The starting design is a 94-residue minibinder that rests its third helix, with help from its first, against a helical stretch near the C-terminus of a helix-turn-helix domain-containing protein from Faecalibacillus intestinalis. All structures and binding outcomes here are computed, and none has been tested experimentally.

Target: MSDDVRNIFQNNLLKYLKINGKTQTDISRDLNISLTTVSGWYHGINFPRPDKMQLLADYFHVNVEDLIREKNDSSIIESKKEKTIRAIRRASDNMTDEDLDKMIDLLSIAFKEAFNENEK

Starting binder: SPGLSEAERRRRLIRKLKNKAYSRIAKIEAALNELKRLDPANRAKYERELRELRRKRRAIEREESIERLRQFLRELLVMYAEKLWDIVIVRARQ

Here is the predicted structure of the unmutated complex.
């Protein structure tokens, strides 16, 4: 129903603002939408119409479904994965054989440190 | 190295690149085996990926183009990064 979807959208808006380093004012300025309207979305008072929903999806580089579907921490990490892997693939085109070896080693170290911190 | 023919230098480079590929494959295999342990509900998926990795190893064994071997090495870097991230994701779900 509308209220459930509105709360899901509110939570997703907060998450995507944080991920992208944006504020309500940034959305208002960048998309030419009144700050009152953006504030209503941010505080869970209102829900955007389909045209505004598509503008937000484009702004955050996601699909409309990503804004109205419930997210958990795993979904956020999966989004970071895809961005990171794309960056690595692009960078690898310009790396020497030695740079690739260093990247393999750095990845191995980062993985070990994440596990060791969690196991304390 | 002084004294080596061009053909000998090429053969040494190809061997070096293949050995790097085998090392990266071993790292990816270790990550997939860890995923099977952490995420047994998806064991069949990880086993399919291991079979695909074995096919890629056989293609690398037969490869003689330096440029194609370097392409394989870049692909293996990306695959390794993907599997390490998958471990992070599986851990976050627990």
């Amino acid at each position: 129903m509308s209220d459930d979807v509105r709360n899901i959208f509110q939570n997703n808006l907060l998450k995507y603002l944080k991920i992208n380093g944006k504020t309500q004012t940034d959305i208002s300025r960048d998309l030419n939408i009144s700050l009152t309207t953006v504030s209503g979305w941010y505080h869970g008072i209102n829900f955007p119409r389909p045209d505004k929903m598509q503008l937000l999806a484009d702004y955050f580089h996601v699909n409309v479904e990503d804004l109205i579907r419930e997210k958990n921490d795993s979904s956020i990490i999966e989004s970071k994965k895809e961005k990171t892997i794309r960056a690595i693939r692009r960078a690898s085109d310009n790396m020497t054989d030695e740079d690739l070896d260093k990247m393999i080693d750095l990845l191995s170290i980062a993985f070990k440190e994440a596990f060791n911190e969690n196991e304390k | 190295s002084p004294g080596l023919s061009e053909a000998e230098r090429r053969r040494r480079l190809i061997r070096k690149l293949k050995n790097k590929a085998y090392s990266r494959i071993a790292k990816i295999e270790a990550a997939l085996n860890e995923l099977k342990r952490l995420d047994p509900a998806n064991r069949a998926k990880y086993e399919r990926e291991l079979r695909e990795l074995r096919r890629k190893r056989r293609a690398i064994e037969r490869e003689e183009s330096i440029e194609r071997l370097r392409q394989f090495l870049r692909e293996l870097l990306v695959m390794y990064a993907e599997k390490l991230w998958d471990i992070v994701i599986v851990r976050a779900r627990q």

Binder Leu77, Tyr80, Leu84 and Trp85 cover nonpolar target side chains, with salt bridges along the edges. Each round mutates the incumbent, the best design so far.

Round 1. Binder Lys27 touches target Ile104, while Arg70 and Glu82 form salt bridges with target Asp97 and Arg89. Does K27R/R70K/E82A enhance predicted binding?

Result: No, it reduces it sharply. Arg27 gains bonds to target Asp105 and Ser108, but both original bridges disappear, which probably outweighs the gain.

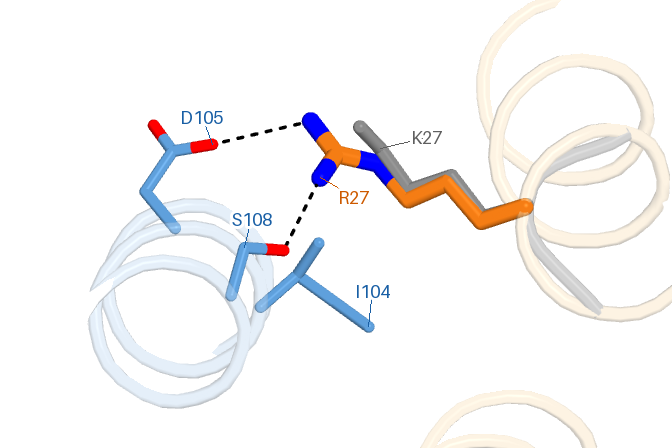
K27R beside target Ile104, Asp105 and Ser108, with old side chains gray, new ones orange and target residues blue in all close-ups. The close-ups each come from a single predicted structure, whose polar contacts are dashed; the text follows the consensus of the predictions, so the two can differ.

Round 2. Binder Ser65, in a loop, has no stable target contact, and Val88 grazes target Ile77. Does S65D/V88L leave predicted binding unchanged?

Result: No, it goes up, and this becomes the incumbent. Leu88 reaches target Phe111 while Asp65 stays out of contact, so the longer nonpolar side chain is the likelier cause. Binder Glu82 loses its bridge.

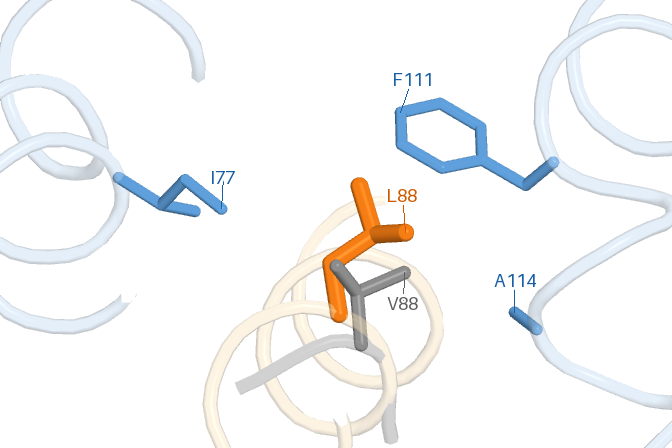
V88L with target Ile77, Phe111 and Ala114.

Round 3. Binder Glu82 touches target Ile85, Ile87 touches target Ala114, and Arg93 pairs with target Glu78. What happens with E82L/I87M/R93Y?

Result: Predicted binding gets much weaker, and no reliable pose emerges. Removing Arg93's charge may contribute, but the three effects cannot be separated.

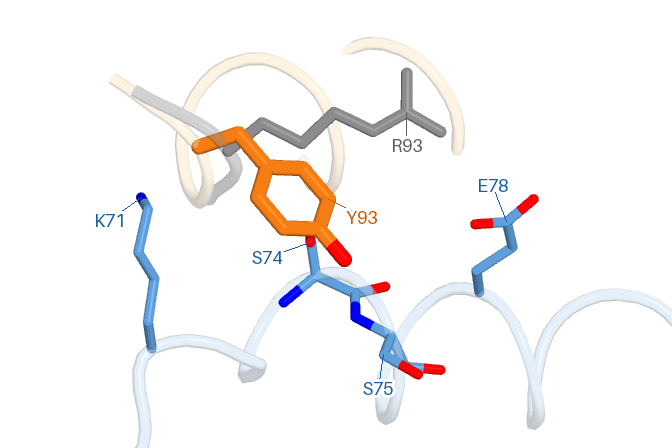
R93Y overlaid on the incumbent's pose, near target Ser74 and Glu78.

Round 4. Binder Lys20 pairs with target Asp101, and Ala92 touches target Asp73 and Ser74. Tyr80 lies against target Ile104, Leu107 and Phe115 and hydrogen-bonds to Ser108. Does K20Y/Y80L/A92Q enhance predicted binding?

Result: No, it falls steeply. Gln92 adds target Ile77, but Tyr20 forms no salt bridge and Leu80 keeps only Ile104. Both losses plausibly matter.

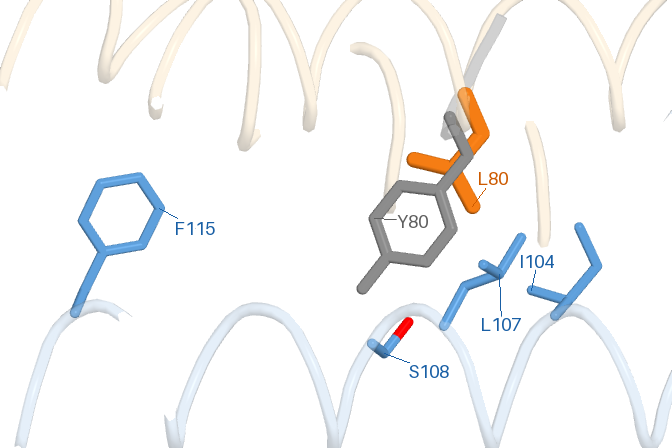
Y80L with target Ile104, Leu107, Ser108 and Phe115.

Round 5. Binder Ile89 touches target Ile77 and Glu78, with Lys20 and Ala92 placed as before. Does K20N/I89L/A92K leave predicted binding unchanged?

Result: No, it goes down. Asn20 only brushes target Asp101, Leu89 loses Glu78, and Lys92 finds no lasting partner. Thinner contact at each site may explain the drop.

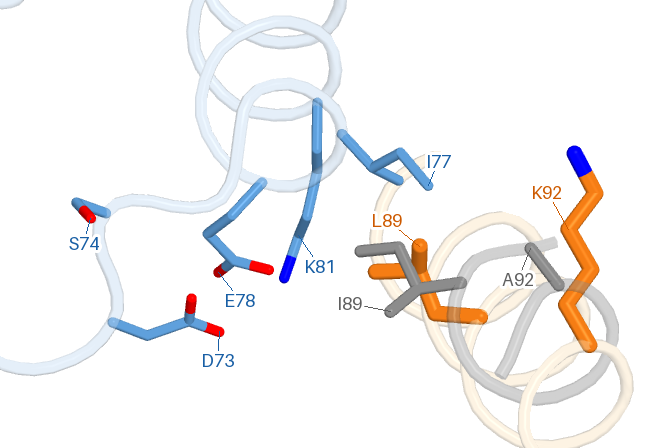
I89L/A92K near target Asp73, Ser74, Ile77 and Glu78.

Round 6. Binder Tyr80 bonds to target Ser108, and Ile89 rests on target Ile77 and Glu78. What happens with Y80I/I89R?

Result: Modelled binding weakens greatly. Ile80 packs against target Ile104, Leu107 and Phe111 but has no hydroxyl for Ser108, and Arg89 touches only target Ile77. Nonpolar packing alone may be insufficient at position 80.

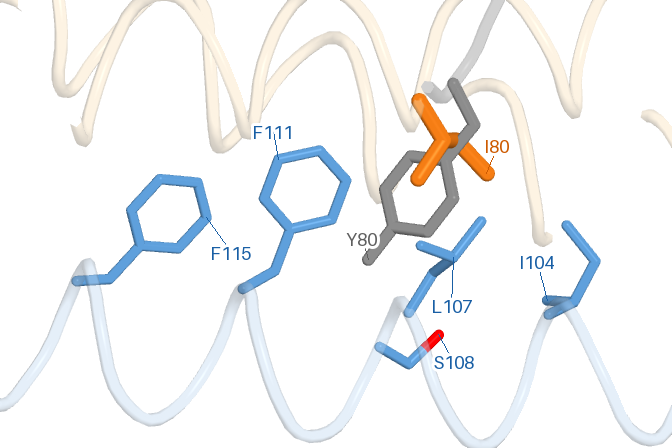
Y80I with target Ile104, Leu107, Ser108 and Phe111.

Round 7. Binder Leu84 contacts target Leu107, Phe111 and Phe115. Trp85 spans target Ile77, Lys80, Lys81, Thr84 and Phe111, bonding to Ile77's backbone. Does L84Y/W85D enhance predicted binding?

Result: No, it drops heavily, leaving no trustworthy pose. Aspartate probably cannot replace a broad ring, and tyrosine may crowd leucine's site.

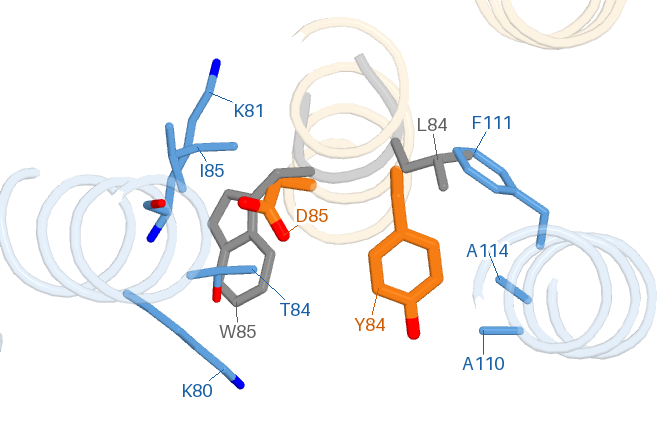
L84Y/W85D near target Lys80, Lys81, Thr84 and Phe111.

Round 8. Binder Leu77 nestles among target Ile88, Met103 and Ile104, and Leu88 meets target Phe111. Does L77I/L88V leave predicted binding unchanged?

Result: No, it goes far down. Val88 touches target Ile77 and Phe111, but binder Ile77 trades its former partners for target Leu100. Branching near the backbone may suit this site poorly, though undoing V88L could also contribute.

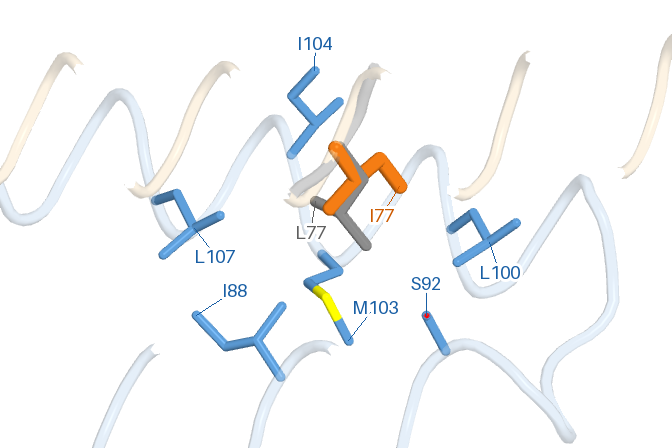
L77I with target Ile88, Leu100, Met103 and Ile104.

Round 9. Binder Tyr80 lies on target Ile104, Leu107 and Phe115, and Leu88 on target Phe111. What happens with Y80L/L88I?

Result: Predicted binding gets much weaker. Ile88 retains Phe111, whereas Leu80 merely skims target Ile104 and Ser108, making the missing tyrosine the stronger suspect.

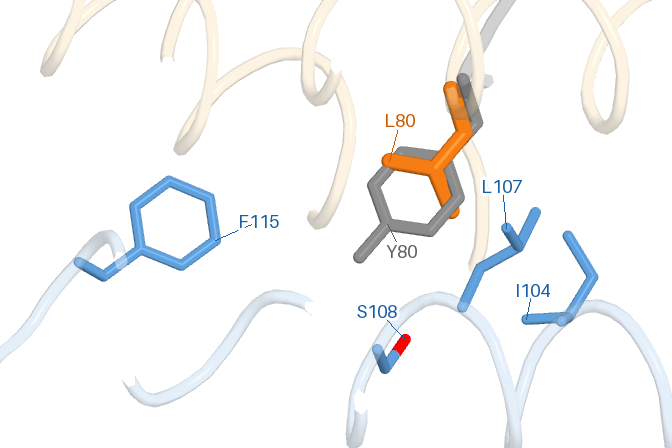
Y80L beside target Ile104, Leu107, Ser108 and Phe115.

Round 10. Binder Ala81 lightly touches target Ile85, Ile88 and Leu107. Arg91 bonds to target Ala114's backbone, and Arg93 pairs with target Glu78. Does A81V/R91M/R93Q enhance predicted binding?

Result: No, it is greatly reduced, with no dependable pose. Valine may be too bulky, and positive charge is lost near target Glu78 and Glu117.

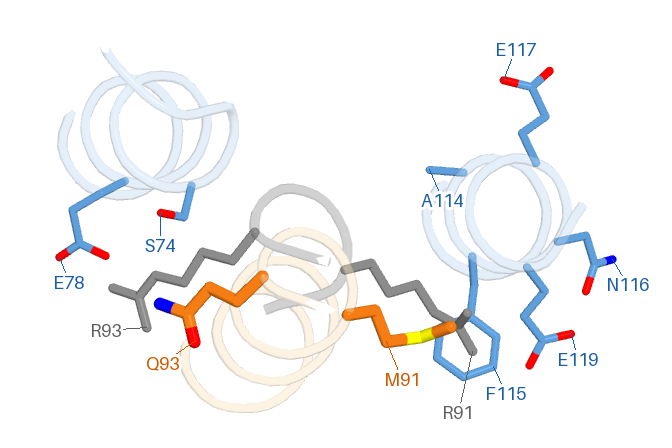
R91M/R93Q near target Ser74, Glu78, Ala114 and Glu117.

Round 11. Binder Arg37 makes no regular contact, Leu88 meets target Phe111, and Arg93 bridges to target Glu78. Does R37Y/L88M/R93F leave predicted binding unchanged?

Result: No, it falls sharply, and the pose moves. Tyr37 stays unengaged, Met88 adds target Phe115, and Phe93 lands on target Lys18 and Ile77. The lost salt bridge may have helped position the helix.

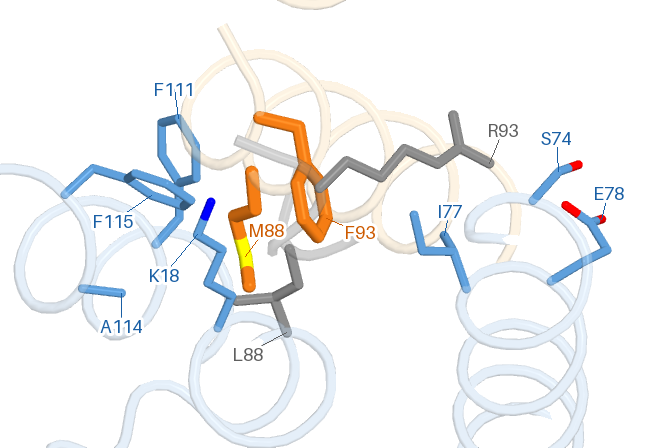
L88M/R93F with target Lys18, Ile77, Glu78, Phe111 and Phe115.

Round 12. Binder Val78 touches target Arg89, and Trp85 covers the target patch around Ile77 and Thr84. What happens with V78E/W85Q?

Result: Predicted binding gets far weaker, and the pose is uncertain. As in round 7, a smaller polar residue replaces the ring, suggesting that position 85 needs a broad surface.

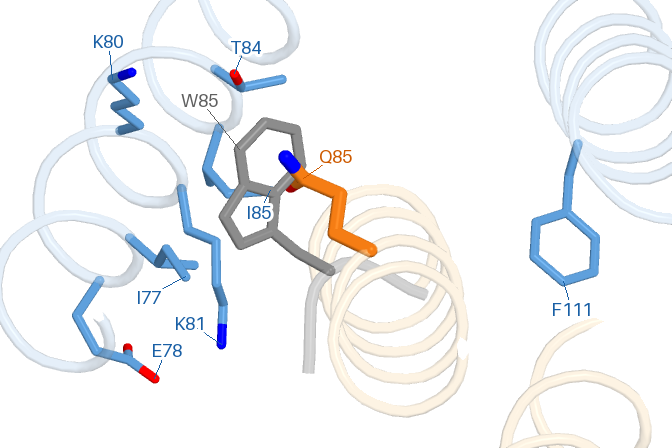
W85Q near target Ile77, Lys81, Thr84 and Phe111.

Round 13. Binder Arg24 touches target Leu100 and Ile104 and pairs with Asp101. Arg91 contacts target Ala114 and Glu117. Does R24Y/R91K enhance predicted binding?

Result: Yes, it does, giving a new incumbent. Tyr24 keeps the packing and hydrogen-bonds to both the side chain and backbone of target Asp101, which plausibly suits this partly nonpolar site. Lys91 moves to target Phe115, and binder Glu82 regains its bridge. Neither mutation can take sole credit.

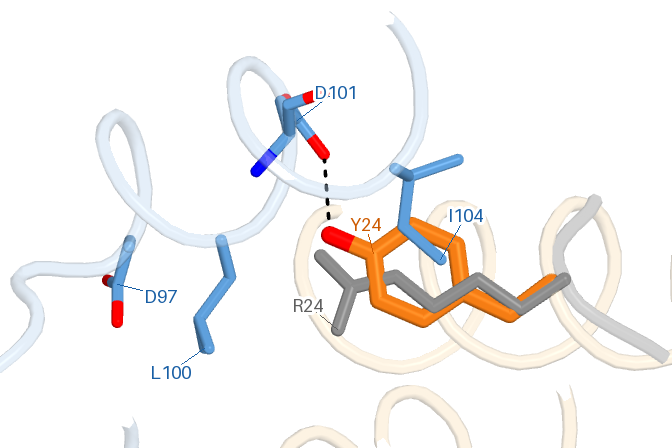
R24Y with target Leu100, Asp101 and Ile104.

Round 14. Binder Glu34 and Arg58 lack persistent target contacts, while Trp85 lies across target Ile77, Lys80, Lys81 and Thr84. Does E34K/R58E/W85Y leave predicted binding unchanged?

Result: No, it goes up, and this variant becomes the incumbent. Tyr85 preserves most of the packing, reaches target Phe111 and hydrogen-bonds to Thr84. Lys34 bonds to target Phe115's backbone, while Glu58 remains out of contact. Either new bond could help.

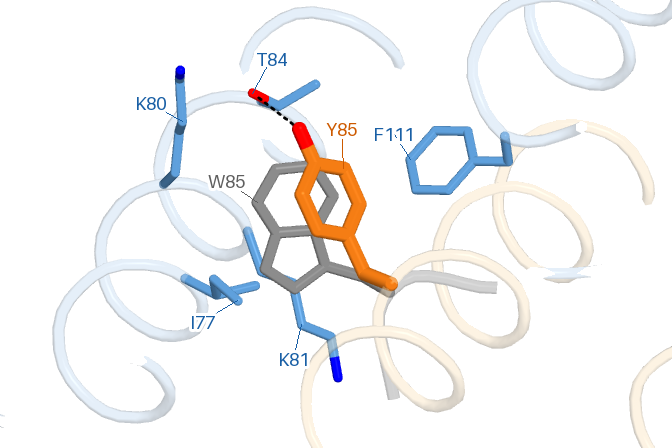
W85Y with target Ile77, Lys81, Thr84 and Phe111.

Round 15. Binder Ala30 grazes target Phe115, Leu73 touches target Leu100, and Glu82 pairs with target Arg89. What happens with A30R/L73F/E82Y?

Result: Modelled binding weakens markedly. Arg30 meets Phe115, Phe73 keeps Leu100, and Tyr82 bonds to the target's own Glu82. However, the bridge goes, as do the bonds from binder Tyr24 and Lys34 to the target backbone, perhaps because added bulk disturbs the fit.

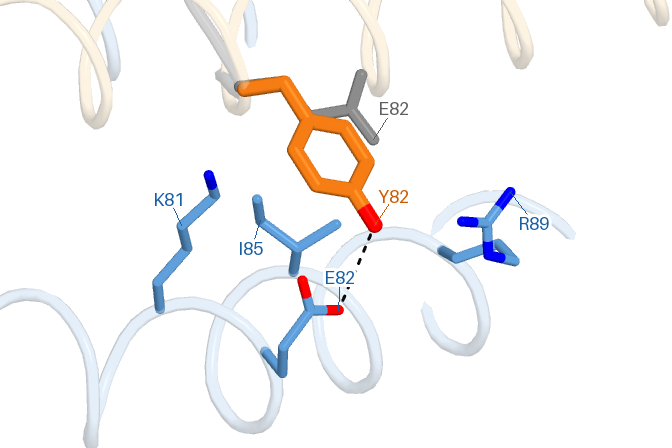
E82Y with target Lys81, Glu82, Ile85 and Arg89.

Round 16. Binder Arg74 bonds to target Ser92's backbone, and Leu84 contacts target Leu107, Phe111 and Phe115. Does R74A/L84R enhance predicted binding?

Result: No, it reduces it greatly. Ala74 loses the bond. Arg84 bonds to target Phe111's backbone but leaves Leu107, and its charge probably suits this hydrophobic patch poorly.

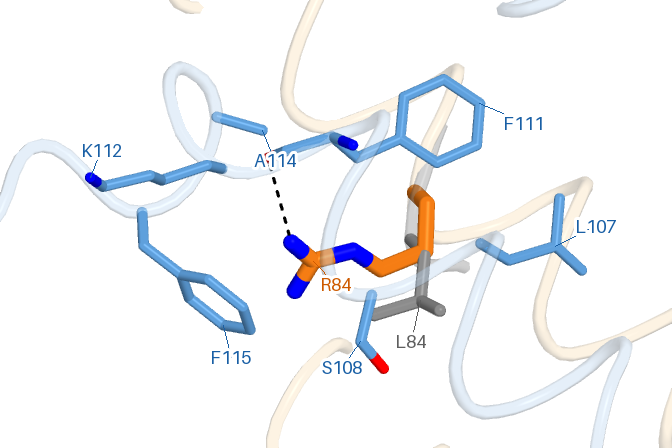
L84R with target Leu107, Phe111 and Phe115.

Round 17. Binder Val78 touches target Arg89, and Tyr80 rests on target Ile104 and Leu107 while bonding to Ser108. Does V78Q/Y80V leave predicted binding unchanged?

Result: No, it goes far down. Both new residues keep their packing partners, but the Ser108 bond and binder Glu82's bridge vanish. Every replacement of Tyr80 loses that bond, suggesting it matters, although none is tested alone.

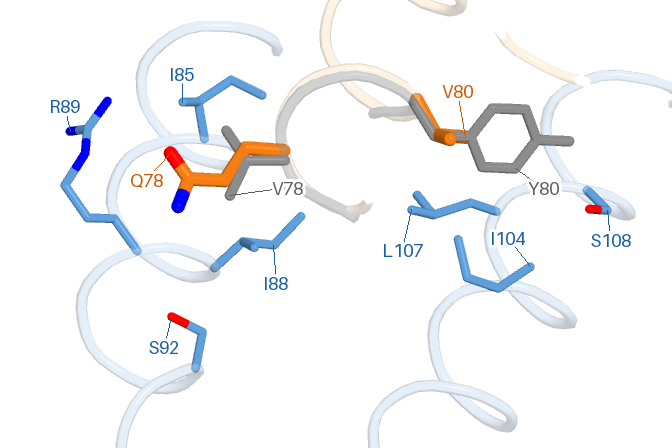
V78Q/Y80V near target Arg89, Ile104, Leu107 and Ser108.

The best design comes from round 14 and carries R24Y/E34K/R58E/S65D/W85Y/V88L/R91K. Its interface is modelled with confidence, and its predicted binding is far better than the starting design's.

Final binder: SPGLSEAERRRRLIRKLKNKAYSYIAKIEAALNKLKRLDPANRAKYERELRELRRKREAIEREEDIERLRQFLRELLVMYAEKLYDILIVKARQ

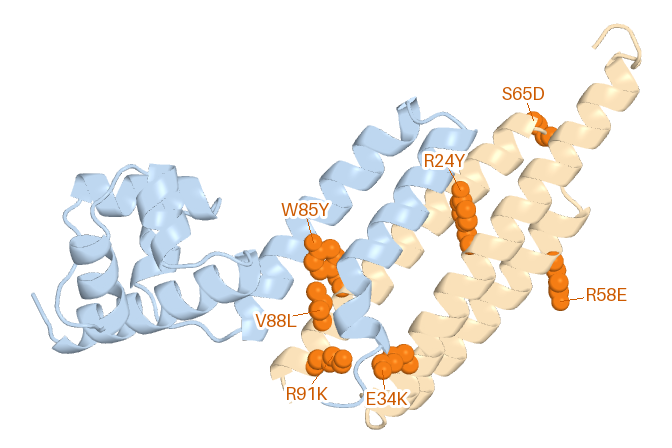
The final complex, with the target pale blue, the binder pale orange and side chains that differ from the start as orange spheres.

For this target, the predictions favor a nonpolar core on the binder's third helix: leucines at 77, 84 and 88 and a small Ala81, facing target Ile88, Met103, Ile104, Leu107 and Phe111. They also favor tyrosines at binder positions 24, 80 and 85, which combine packing with hydrogen bonds to target Asp101, Ser108 and Thr84, respectively.

Around that core, the favored design matches charges. Binder Lys20, Arg70, Lys91 and Arg93 pair with target Asp101, Asp97, Glu117 and Glu78, and binder Glu82 and Asp86 with target Arg89 and Lys81. Binder Lys34 and Arg74 hold the target backbone.

Since mutations always come in groups, the cautions are inferences. The predictions disfavor aliphatic replacements at binder position 80, small polar residues at 85, isoleucine at 77, large or charged residues at 84, and removing the charge at 20, 82 or 93.